Designing a minibinder against a hemerythrin-like protein

The target is a hemerythrin-like domain-containing protein from Myxococcota, or possibly one domain of it.

Target sequence: MGLRAKFSEAHRRLEGVLDRLRRDEQQGSALASSFAMLDRSLRELFDEEEAYLLPRLRRTDPSEAAVLAGQHQALRARLAALRALVTAPIEGSPRGLLVADLMGELAAELRLHRERKEGFLYPWAEQHLGRYLTDSLTPPPPPEDAAPSLTRAAE

Starting binder, 85 residues: SLEDLGERLEELFDELEEFKEELEEGSEDSIYVDMYLAIIRYAMEKYETADKSDPKERARILQYIEFVHAMLKQTQRRQRRRRRR

The site spans two target helices and their connecting loop. Ala80, Ala81, Ala84, Leu85, Leu97, Leu98 and Leu102 form a nonpolar surface, with the charged Arg78, Asp101 and Glu105 toward one end and the loop residues Ala88, Pro89 and Ile90 at the other. The binder faces it with its second and third helices.

All structures and binding effects here are computed rather than measured, and may be mistaken. Each trial mutates the working design, meaning the best binder so far.

1. Y32E/Y42F/E45M/F67A changes four binder residues: Tyr32 rests on target Pro89, Tyr42 on Arg78 and Leu102, Glu45 pairs with Arg78, and Phe67 contacts Leu85, Ala88, Arg95 and Leu98. Predicted affinity decreases sharply. No reliable binding arrangement emerges. Losing the Phe67 ring may contribute, but the mutations cannot be separated.

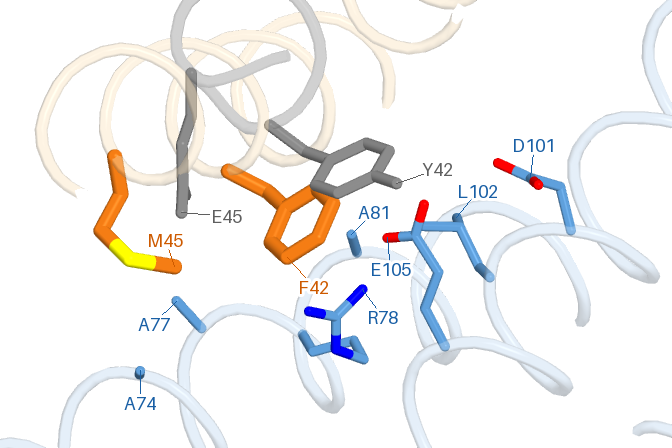
Y42F and E45M near target Arg78, Leu102 and Glu105, with old side chains gray, new ones orange and target residues blue. Throughout, dashed lines are the polar contacts of just the one model drawn; some don't hold up in repeat predictions, and the text doesn't count them.

2. A38D/T49R alters the second helix, where Ala38 touches target Ala80 and Thr49 has no lasting partner. The pair is predicted to improve binding and enters the working design. Asp38 still touches Ala80, while Arg49 forms a salt bridge with target Glu105. That attraction may outweigh repulsion from the target's nearby Arg78, though neither mutation is tested alone.

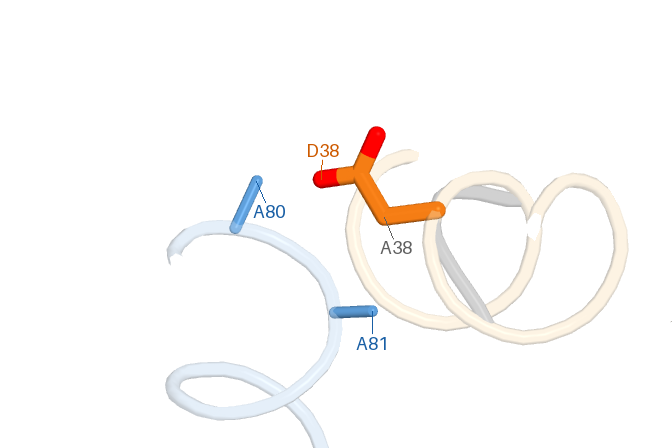
A38D beside target Ala80 and Ala81.

3. M35F/I39Y/K46M/R60A replaces Met35, on target Ala84 and Thr87, Ile39, on Ala84 and Leu85, and Lys46 and Arg60, both paired with target Asp101. The set is predicted to be severely damaging. The binder cannot be placed with confidence, perhaps because bulky rings crowd the interface while two positive charges disappear.

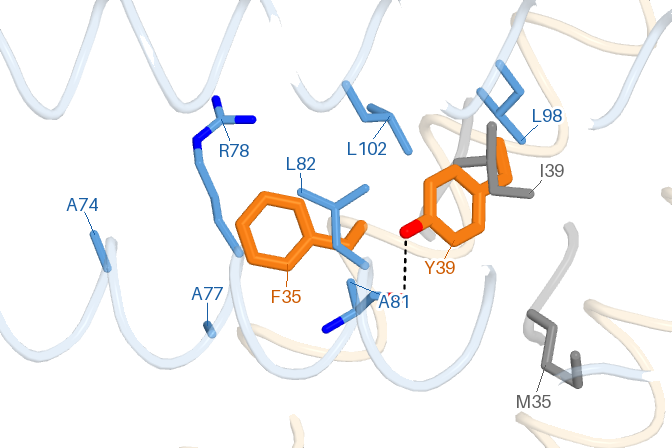
I39Y and M35F with target Ala77, Arg78, Ala81 and Leu82.

4. R49T/R60K exchanges the arginines that pair with target Glu105 and Asp101, respectively. This is expected to reduce affinity greatly. Lys60 keeps the Asp101 bridge and binder Ile39 gains contact with target Ala81, but Thr49 has no steady partner. The lost Glu105 bridge is a plausible cause, although lysine may also carry a cost.

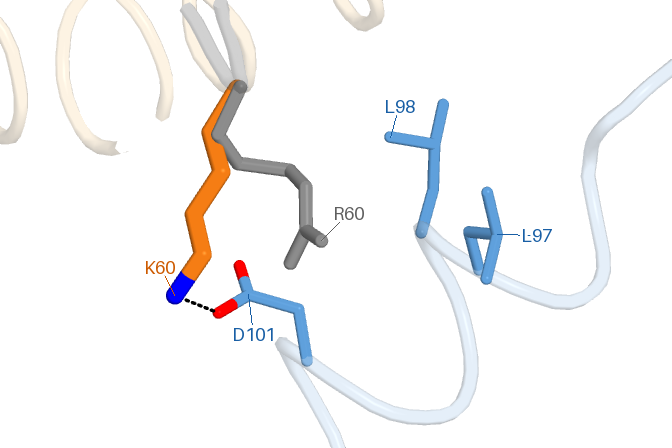
R60K beside target Leu97, Leu98 and Asp101.

5. Y64R replaces a third-helix tyrosine that lies against target Leu98 and hydrogen-bonds to its backbone and to Asp101. The mutation is predicted to be very harmful. No dependable complex results, suggesting that a flexible, charged chain cannot replace a ring on this leucine, even with an acid nearby.

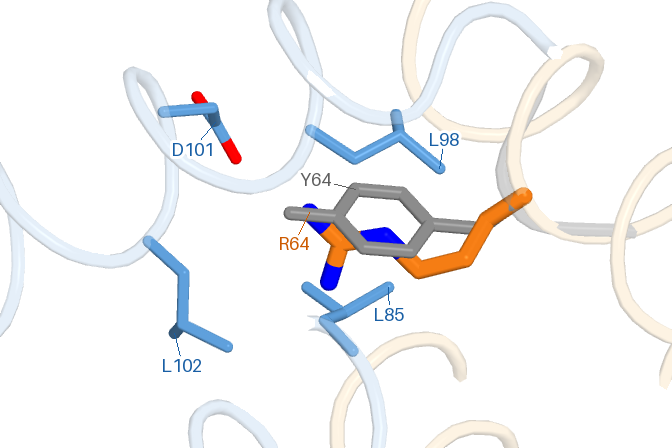
Y64R overlaid on the earlier pose, with target Leu85, Leu98, Asp101 and Leu102.

6. I39K puts lysine where isoleucine sits against target Ala84 and Leu85. It is predicted to impair binding severely. The binder's placement becomes uncertain, probably because burying a charge against nonpolar side chains strips away its water without offering a partner.

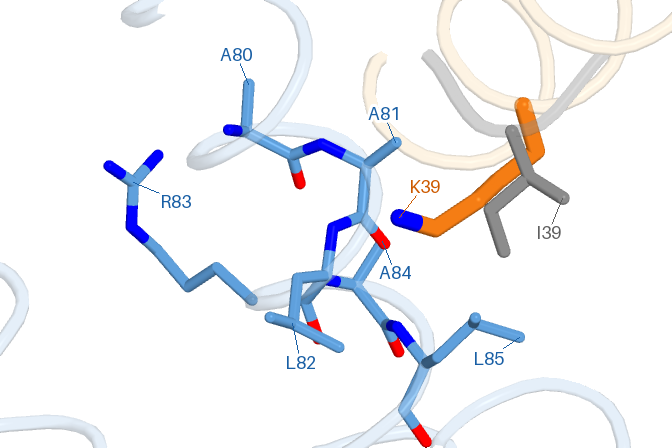
I39K overlaid on the earlier pose, with target Ala81, Ala84 and Leu85.

7. E45R/R60K changes Glu45, paired with target Arg78, and Arg60, paired with target Asp101. Predicted affinity decreases steeply. Arg45 only grazes target Ala77, neither Lys60 nor Lys46 bridges to Asp101, and Asp38 leaves Ala80. Reversing the charge opposite Arg78 may unsettle the whole charged cluster, although its effect is not isolated.

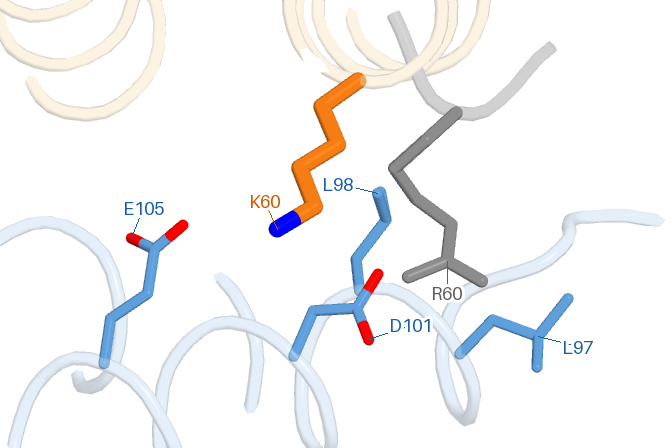
R60K with target Leu97, Leu98, Asp101 and Glu105.

8. Q63A shortens a third-helix glutamine that only brushes target Leu97 and Leu98. It is predicted to be harmful. Ala63 skims Leu98 and binder Tyr42 gains target Ala81, but Arg60 loses its packing against target Asp101, as does Met71 against Ala88. The glutamine's own contacts hardly explain this result; it may support its neighbours.

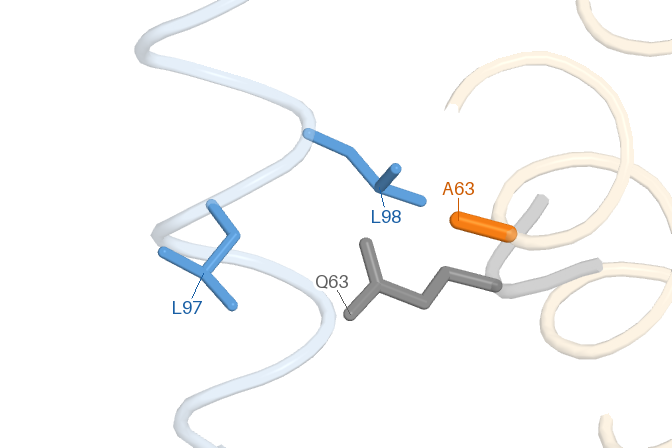
Q63A beside target Leu97 and Leu98.

9. E45D shortens the acid paired with target Arg78 by one carbon. Predicted affinity increases, and Asp45 is carried forward. The salt bridge persists and binder Tyr42 gains contact with target Ala81, although Asp45 lies near the target's negative Glu105. The shorter chain may let the helix settle closer.

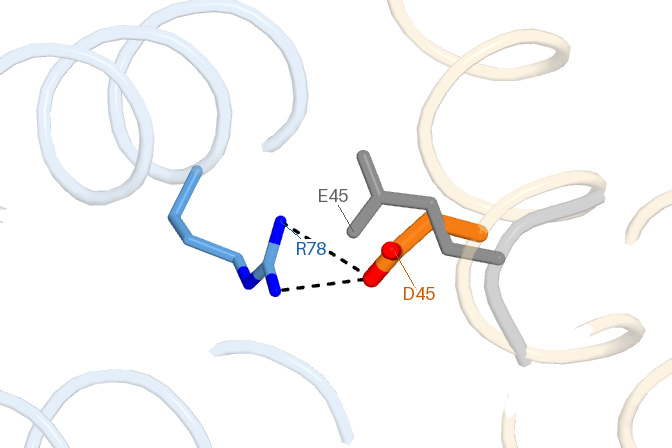
E45D beside target Arg78.

10. M35G/F67Y changes Met35, on target Ala84 and Thr87, and Phe67, on target Leu85, Ala88, Arg95 and Leu98. The pair is expected to reduce affinity. The binder shifts: Tyr67 hydrogen-bonds to the target's Ile90 backbone and Asp38 pairs with Arg78, but Tyr32 leaves Pro89 and Ile39 leaves Ala84. Glycine, which offers little packing and destabilizes helices, is the likelier cause.

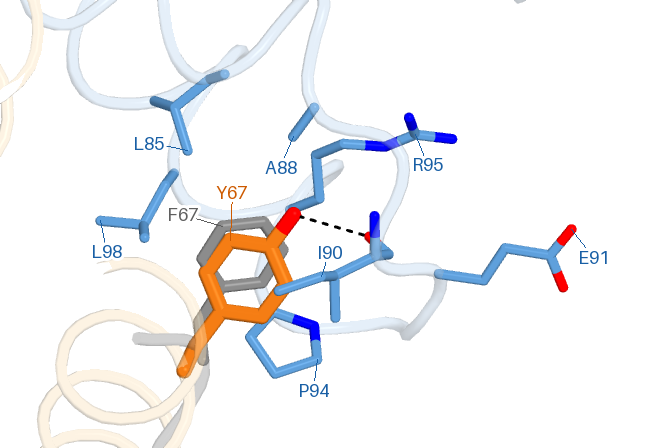
F67Y among target Leu85, Ile90, Pro94 and Arg95.

11. F67Y alone adds a hydroxyl to that same ring beside the target's loop. It is predicted to be tolerated, with binding about unchanged, so the working design keeps Phe67. Tyr67 bonds to the target's Ile90 backbone but loses Ala88, perhaps an even exchange. This points to M35G as the liability in trial 10.

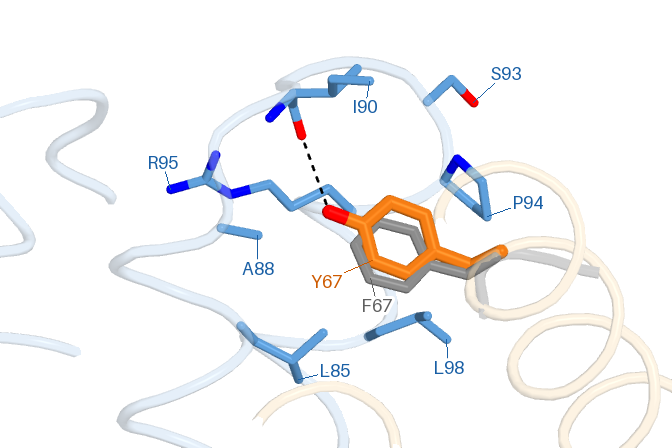
F67Y among target Leu85, Ala88, Ile90, Arg95 and Leu98.

12. Y64I substitutes a branched aliphatic chain for the tyrosine contacting target Leu98 and Asp101. The change is predicted to be highly damaging. Ile64 still touches Leu98, but the hydrogen bonds vanish. Elsewhere, binder Arg49 loses target Glu105, Met35 loses Thr87 and Phe67 loses Ala88. Hydrophobicity alone seems insufficient here.

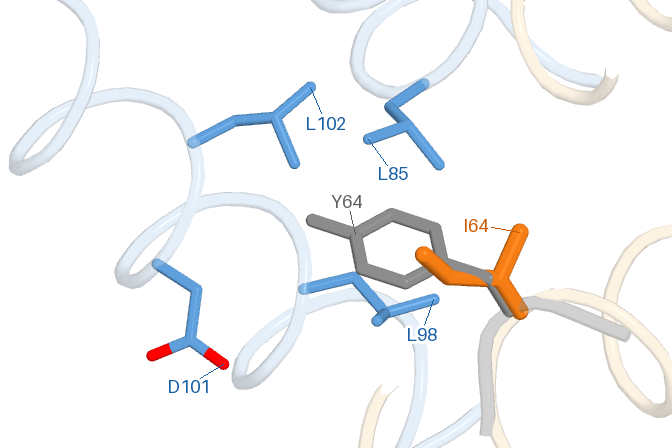
Y64I with target Leu85, Leu98, Asp101 and Leu102.

13. M35F/K46I/R60I/Y64E replaces Met35, on target Ala84 and Thr87, and three partners of target Asp101, of which Lys46 also pairs with Glu105. A large decrease in affinity is predicted. No convincing complex forms. Removing two positive charges while adding an acid near Asp101 probably spoils the charge match, and the ring at 64 is gone too.

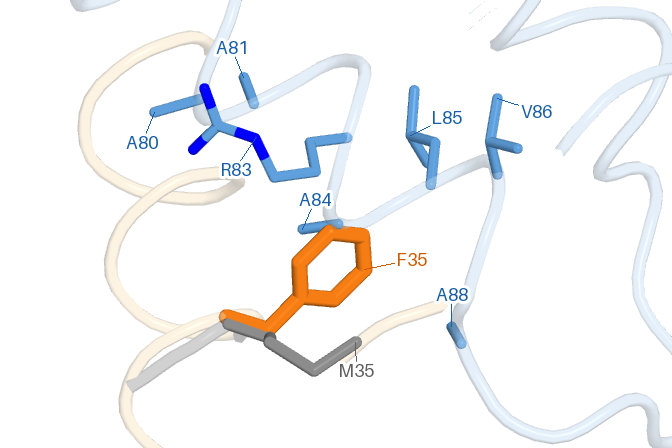
M35F overlaid on the earlier pose, with target Ala80, Arg83 and Ala84.

14. D38Y/I39M/R49Y/R60W changes residues that meet, respectively, target Ala80, Ala84 and Leu85, Glu105, and Asp101. Together they are predicted to impair binding greatly. The binder has no well-defined position, so the cause is uncertain: three large rings may be hard to fit, and both arginines' charges are lost.

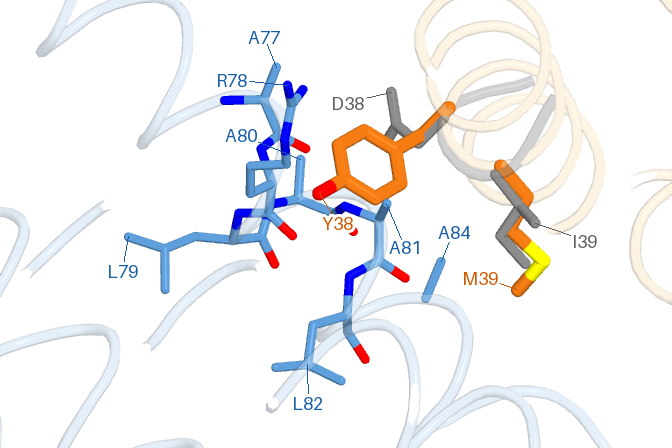
D38Y and I39M overlaid on the earlier pose, with target Ala80, Ala81 and Ala84.

15. Y64F removes the hydroxyl from the tyrosine hydrogen-bonded to target Leu98 and Asp101. It is predicted to be harmless but no clear gain, and Tyr64 stays. Phe64 lies against both residues, while binder Tyr42 switches its hydrogen bond from target Glu105 to Asp101. Set beside Y64I, this suggests that the flat ring matters more than the hydroxyl.

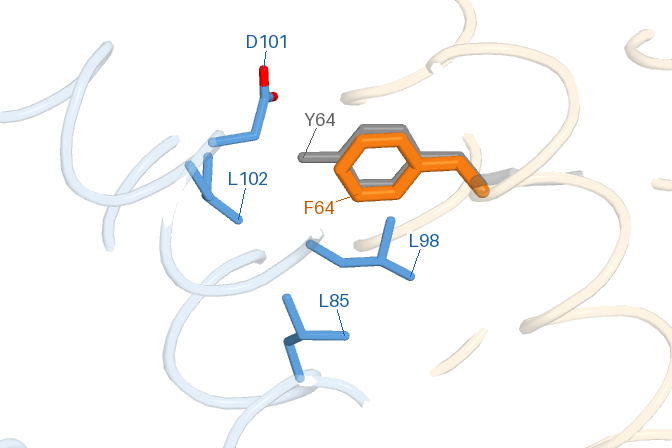
Y64F with target Leu85, Leu98, Asp101 and Leu102.

16. R49T/Y64N puts small polar residues in place of Arg49, paired with target Glu105, and Tyr64, on target Leu98 and Asp101. The combination is expected to reduce affinity sharply. No trustworthy arrangement is found, consistent with losing both a salt bridge and aromatic packing.

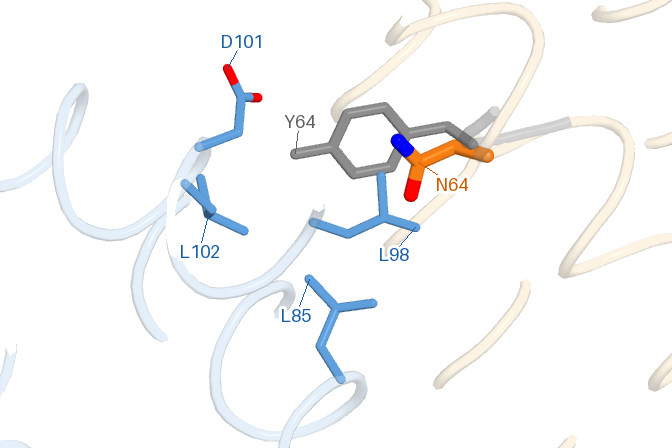
Y64N overlaid on the earlier pose, with target Leu85, Leu98, Asp101 and Leu102.

17. Y42F/R60L/F67Y/Q74Y spans both binding helices. Tyr42 contacts target Arg78, Ala81, Leu102 and Glu105; Arg60 pairs with Asp101; Phe67 meets Leu85, Ala88, Arg95 and Leu98; and Gln74 grazes Pro89. The set is predicted to be advantageous, and all four join the working design. Phe42 keeps its packing without the hydrogen bond to Glu105. Leu60 rests on target Leu97 and Asp101, so a salt bridge appears dispensable here. Tyr67 adds packing and a backbone hydrogen bond at target Ile90, and Tyr74 covers Pro89 and Ile90. Broader nonpolar contact may explain the gain, but no single mutation can be credited.

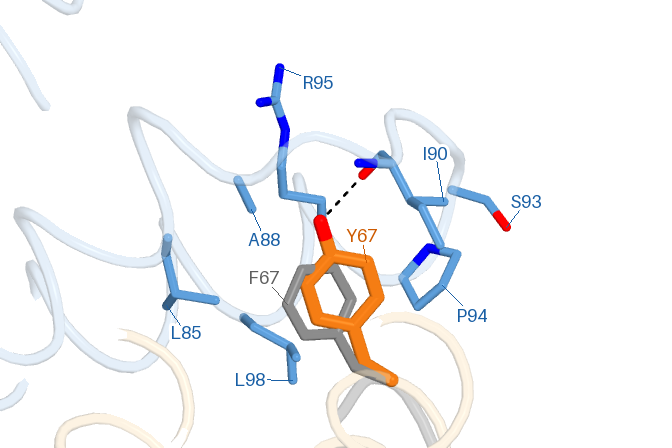
F67Y with target Leu85, Ala88, Ile90, Arg95 and Leu98.

18. F42Y/Y64M changes Phe42, on target Arg78, Ala81, Leu102 and Glu105, and Tyr64, on target Leu98 and Asp101. Predicted affinity decreases greatly. Tyr42 regains its hydrogen bond to Glu105, while Met64 retains only packing against Leu98. Since earlier working designs carry Tyr42, losing the ring at 64 is the likelier cause.

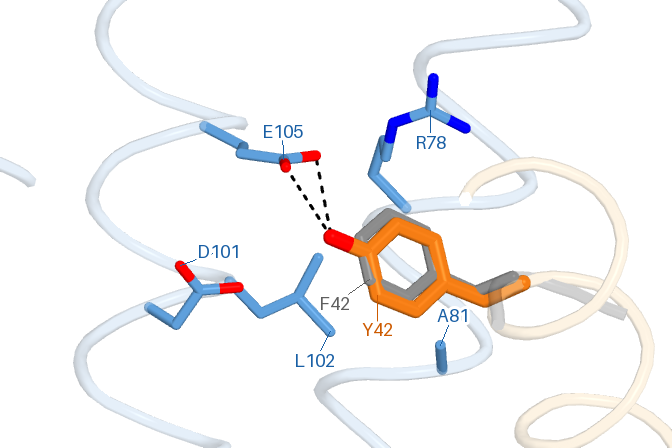
F42Y among target Arg78, Ala81, Leu102 and Glu105.

19. M71L replaces a third-helix methionine lying against target Ala88 and Ile90. It is expected to enhance affinity and is kept. Leu71 holds both contacts and adds Pro89, although binder Met35 loses target Thr87. The branched, less flexible leucine may fit the loop more snugly.

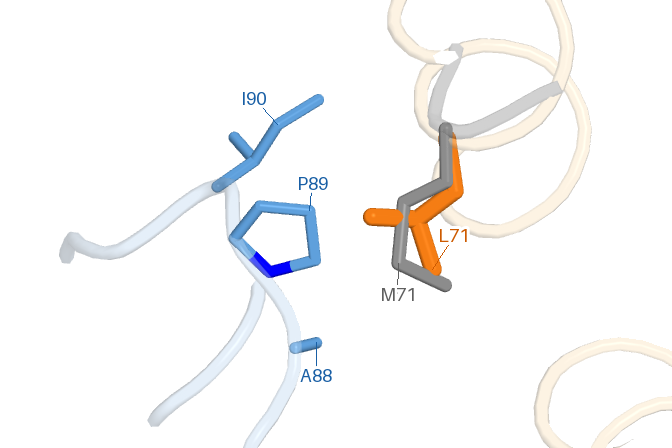
M71L beside target Ala88, Pro89 and Ile90.

The best design overall carries A38D/Y42F/E45D/T49R/R60L/F67Y/M71L/Q74Y. It is predicted to bind far better than the starting design, with a confidently modelled interface.

Final sequence: SLEDLGERLEELFDELEEFKEELEEGSEDSIYVDMYLDIIRFAMDKYERADKSDPKERALILQYIEYVHALLKYTQRRQRRRRRR

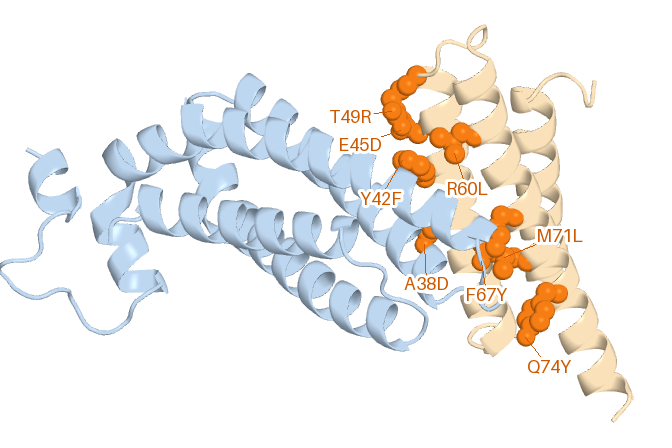
The final complex, with the target pale blue, the binder pale orange and side chains that differ from the start as orange spheres.

Against this target, the predictions favor a nonpolar centre with matched charges at one end and a well-covered loop at the other. The clearest preference is for an aromatic ring, tyrosine or phenylalanine, at binder position 64 against target Leu98. Around it, binder Met35 and Ile39 cover the target's Ala84 and Leu85 patch, Phe42 covers Ala81 and Leu102, and Leu60 and Gln63 meet Leu97.

At the charged end, they favor an acid at binder position 45 facing target Arg78, preferably aspartate, with binder Lys46 and Arg49 facing the target's acidic Asp101 and Glu105. At the loop, they favor leucine at binder position 71 and a ring at 67, along with Tyr74, which is tested only in combination.

They disfavor a non-aromatic residue at binder position 64, lysine at 39 and alanine at 63. With less certainty, because the evidence comes from combined mutations, they also argue against glycine at 35, a positive charge at 45, removing Arg49, and adding several bulky rings along the second helix.